Biochemist: What is the starting design, and how does it sit? I have an antibody Fv against a PLAT domain-containing protein.

Target: MASEVLKLATFRGDAASVQALLTVSAGHTYTVLSVTICETAGNAETFNLLIDDGGGGSDTYIYHTQALAAKATFEHTSKFVMEASDHLSIITASTSDIDVCVSYLDQTL

Starting design: VH: QVQLVQSGAEVKKPGASVKVSCKASGYTSKNPQINWMRQAPGQGLEWMGWILQAFGTPKYADKFQGRVTFTLDTSISTAYMELSRLRSDDTAVYYCARNKYYAGPVIAYWGQGTLVTVSS VL: DVVMTQSPLSLPVTLGQPASISCRSSQSLDKGNGNTYLHWYLQKPGQSPQLLIYKVSNRDSGVPDRFSGSGSGTDFTLKISRVEAEDVGVYYCMQATQAPYTFGQGTKLEIK

Structural biologist: All structures and binding outcomes here are computed, not measured. Numbering runs sequentially along each chain. Heavy F55 lies across target strands, with heavy W50 and L52 against target A16. Heavy CDR-H3 hydrogen-bonds to target S17, V18 and D52, while light K31 forms a salt bridge with target D97.

Biochemist: What does the first round, heavy F55L + heavy P105Y + light G32N, do?

Structural biologist: Heavy F55 covers target T46, F47, N48, I91, T92 and A93, heavy P105 grazes target S17, and light G32 has no steady partner. The variant ranks far worse, with no reliable pose. Losing the aromatic ring may matter, but the mutations aren't separated.

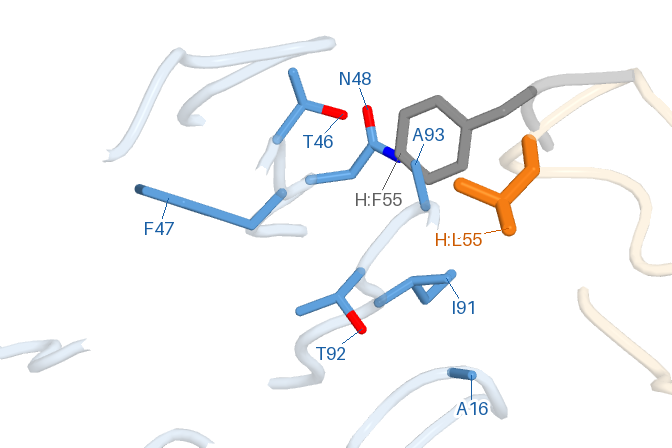
Heavy F55L near target T46, N48 and I91, with the old side chain gray, the new orange and target residues blue. The close-ups each come from a single predicted structure, whose polar contacts are dashed; only those that persist from model to model count as bonds in the text.

Biochemist: And heavy K30T + heavy P58K + light T36I?

Structural biologist: Only heavy K30 contacts the target, resting on G56 and bonding to the G57 backbone. This comes out ahead in the prediction and becomes the running best. Heavy T30 hydrogen-bonds to target D59, and heavy T57 now meets target A93. Either might help, though no single mutation can take credit.

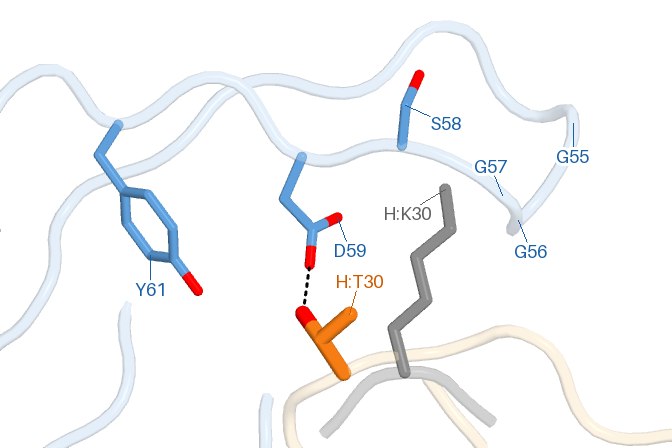
Heavy K30T beside target G56, G57 and D59.

Biochemist: What about heavy F55Y + N99T?

Structural biologist: Heavy F55 occupies its strand patch, and heavy N99 bonds to target S17. Predicted binding is reduced. Threonine keeps that bond, while tyrosine keeps the packing and adds hydrogen bonds to target F47, N48 and I91. Burying a hydroxyl may cost more than those bonds repay, but either mutation could be responsible.

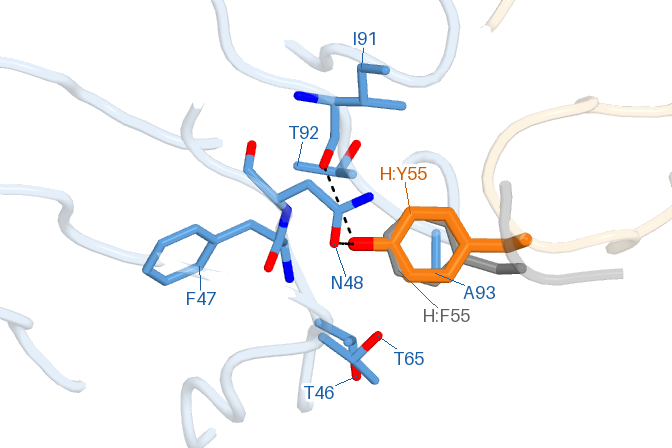
Heavy F55Y with target F47, N48 and I91.

Biochemist: How does light G34V fare?

Structural biologist: The glycine has no lasting target contact. Predicted binding is essentially unchanged, so the running best stays. Valine makes a backbone hydrogen bond with target R12, but heavy N31 loses one to target Y61, perhaps an even trade.

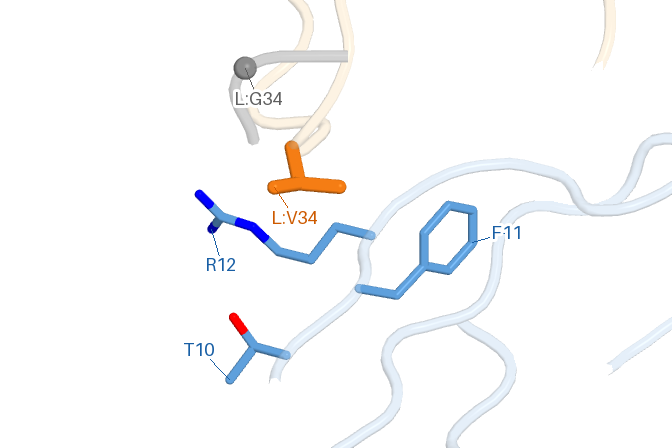
Light G34V near target T10, F11 and R12.

Biochemist: And heavy A103Y?

Structural biologist: The alanine just brushes target V18 and Q19. The variant comes out far behind in the prediction. Tyrosine reaches target A20 and H87, but the pose shifts: heavy Q33 and L52 lose contacts with target A16, and heavy N99 its bond to target S17. The bulky ring probably displaces the binder, outweighing the contacts gained.

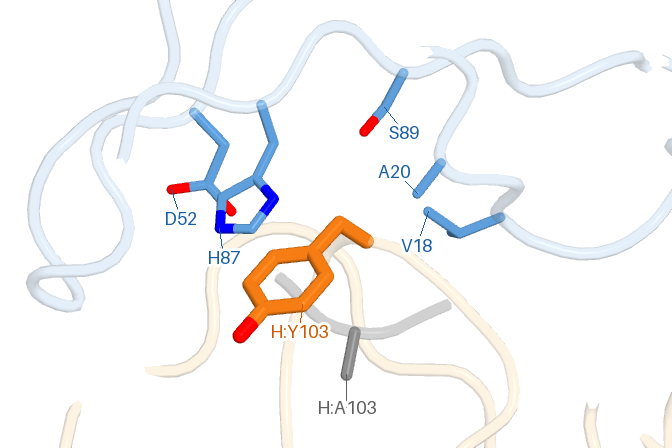
Heavy A103Y near target A20 and H87, with the old binder laid onto the new pose.

Biochemist: What happens with heavy V106T?

Structural biologist: The valine has no steady hold on the target. The mutation is predicted to be helpful and is carried forward. Threonine has none either, but heavy S29 and Y101 gain hydrogen bonds to target D59, and heavy N31 to target N48. That suggests an indirect effect on how the loops sit.

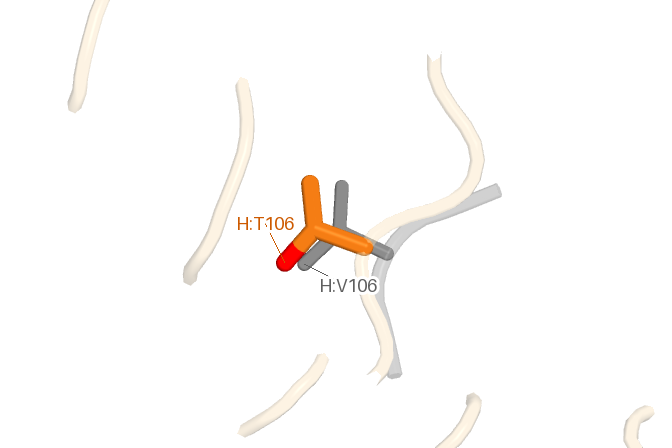
Heavy V106T, with no target residue close enough to draw.

Biochemist: And the round with heavy S29Q + F55G?

Structural biologist: Heavy S29 has that bond to target D59, and heavy F55 spans the strands around target N48 and I91. The pair is expected to reduce affinity sharply. No dependable pose emerges. Glycine removes the whole ring, a plausible cause, though glutamine may contribute.

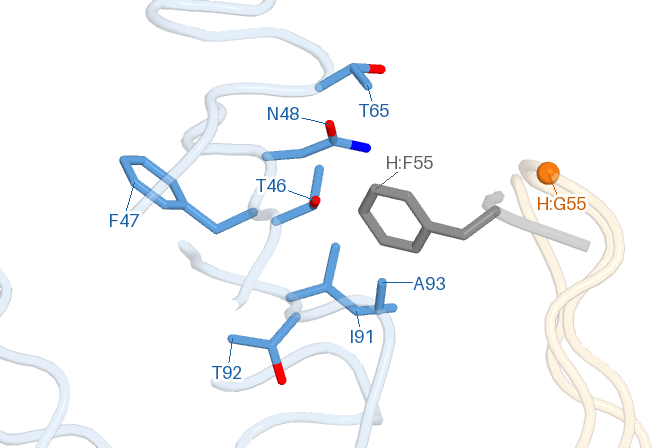
Heavy F55G near target N48 and I91, with the variant laid onto the earlier pose.

Biochemist: What of heavy F55R + Y101I + G104L?

Structural biologist: Heavy F55 holds the same patch, heavy Y101 touches target V18 and bonds to target D59, and the heavy G104 backbone bonds to target S17 and V18. This ranks far worse and cannot be placed confidently. A charge replacing the ring, lost tyrosine contacts or crowding at the glycine could each explain it.

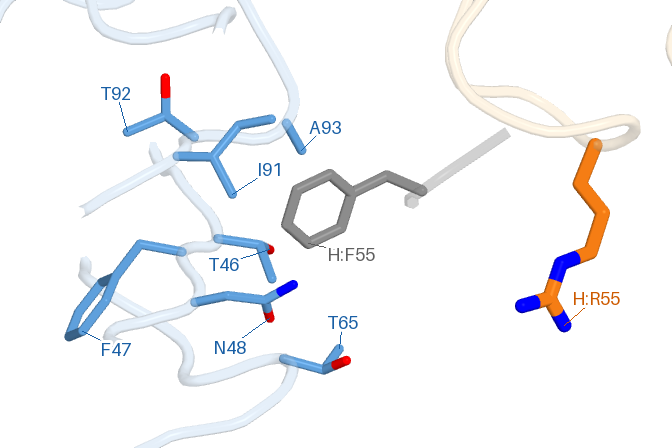
Heavy F55R near target T46, N48 and I91, with the variant laid onto the earlier pose.

Biochemist: And heavy Y101F?

Structural biologist: The tyrosine leans on target V18 and hydrogen-bonds to target D59. The mutation is predicted to be harmful. Phenylalanine keeps neither contact, so the hydroxyl probably helps hold the ring in place.

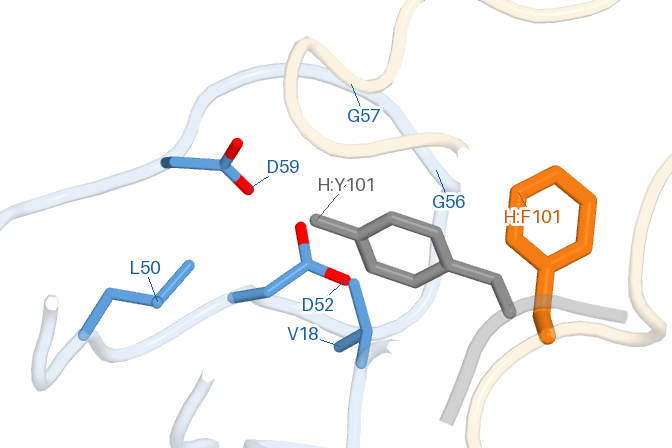
Heavy Y101F with target V18 and D59.

Biochemist: How about heavy S29D?

Structural biologist: The serine bonds to target D59. This is expected to enhance affinity and becomes the running best. Aspartate gives up that bond and only skims target G56, so the contacts don't explain the gain.

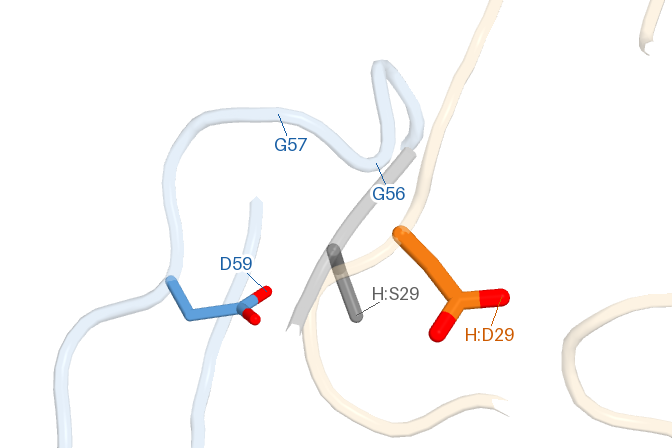
Heavy S29D beside target G56, G57 and D59.

Biochemist: What does heavy N31I do?

Structural biologist: The asparagine nestles against target V18 and I91 and hydrogen-bonds to target N48 and Y61. Predicted binding is greatly reduced. Isoleucine makes no stable contact, and heavy T30 also loses a bond to target Y61. Despite hydrophobic neighbours, this site seems to need a polar side chain.

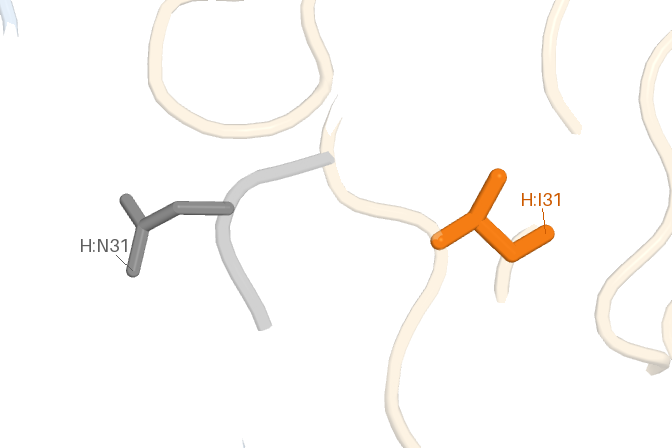
Heavy N31I, with the old binder laid onto the new pose and no target residue close enough to draw.

Biochemist: And heavy P32A + N99D?

Structural biologist: The proline lacks a steady target partner, and the asparagine bonds to target S17. The pair ranks better, and both are kept. Aspartate retains that bond, and heavy T28 and D29 gain backbone hydrogen bonds with target G56, although heavy Y101 leaves target V18. Removing proline may let CDR-H1 settle against the target loop, but neither mutation is tested alone.

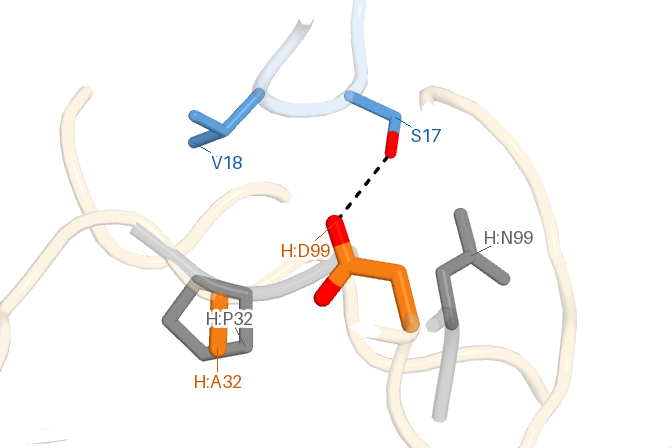
Heavy P32A + N99D with target S17 and V18.

Biochemist: What about light T97A?

Structural biologist: The threonine scarcely reaches target D14. The mutation is predicted to be harmless, without clear benefit, and isn't kept. Alanine makes the same glancing contact, suggesting this side chain contributes little.

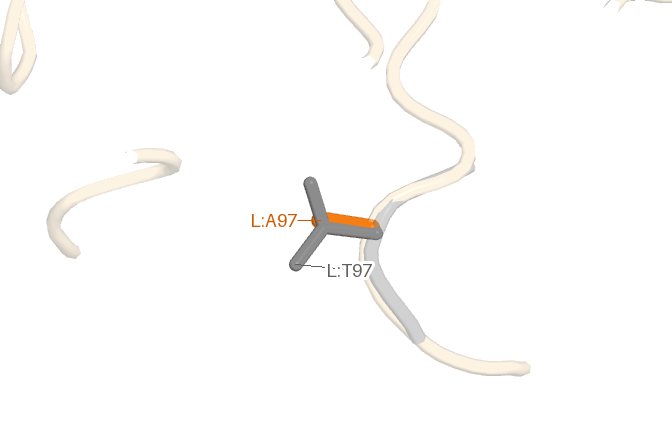
Light T97A, with no target residue close enough to draw.

Biochemist: And heavy D29S + D99N?

Structural biologist: Heavy D29 pairs its backbone with target G56 but sits near the like charge of target D59, and heavy D99 bonds to target S17. This double reversion comes out behind in the prediction. Serine regains target D59 and asparagine keeps target S17, but heavy positions 28 and 29 lose their bonds to target G56. That pairing may outweigh both the relieved repulsion and new contacts from heavy Y27.

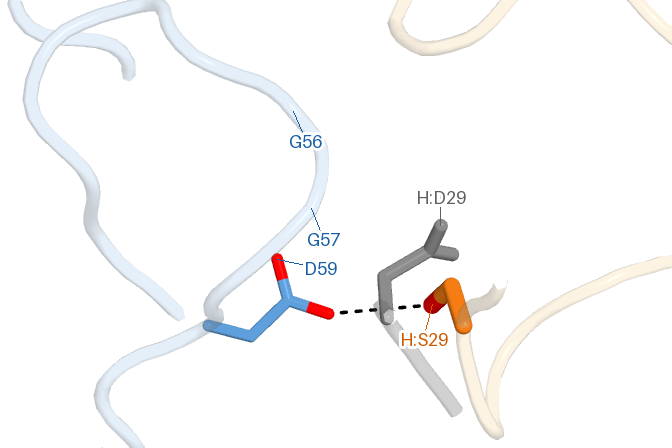
Heavy D29S beside target G56, G57 and D59.

Biochemist: Which design is best overall?

Structural biologist: The one carrying heavy S29D + K30T + P32A + P58K + N99D + V106T and light T36I. It ranks far better than the start, with a confidently predicted interface.

Final design: VH: QVQLVQSGAEVKKPGASVKVSCKASGYTDTNAQINWMRQAPGQGLEWMGWILQAFGTKKYADKFQGRVTFTLDTSISTAYMELSRLRSDDTAVYYCARDKYYAGPTIAYWGQGTLVTVSS VL: DVVMTQSPLSLPVTLGQPASISCRSSQSLDKGNGNIYLHWYLQKPGQSPQLLIYKVSNRDSGVPDRFSGSGSGTDFTLKISRVEAEDVGVYYCMQATQAPYTFGQGTKLEIK

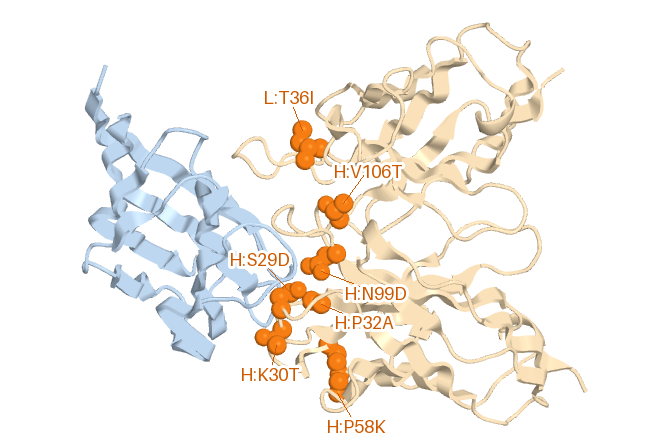
The final complex, with the target pale blue, the binder pale orange and side chains that differ from the start as orange spheres.

Biochemist: So what does this target want from a binder?

Structural biologist: The predictions favor an interface led by the heavy chain: phenylalanine at heavy 55 across the strands, asparagine at heavy 31 bonding to target N48 and Y61, and tyrosine at heavy 101. Small residues at heavy 103 and probably 104 suit the close approach to target S17 and V18.

They also favor aspartate at heavy 29, beside the target's glycine-rich loop, and threonine at heavy 106, apparently indirectly. Heavy T30, A32 and D99 are supported only in combinations. Avoid bulk at heavy 103, a hydrophobic replacement at heavy 31 and losing the hydroxyl at heavy 101. Every variant replacing heavy F55 also ranks worse, though always alongside other mutations.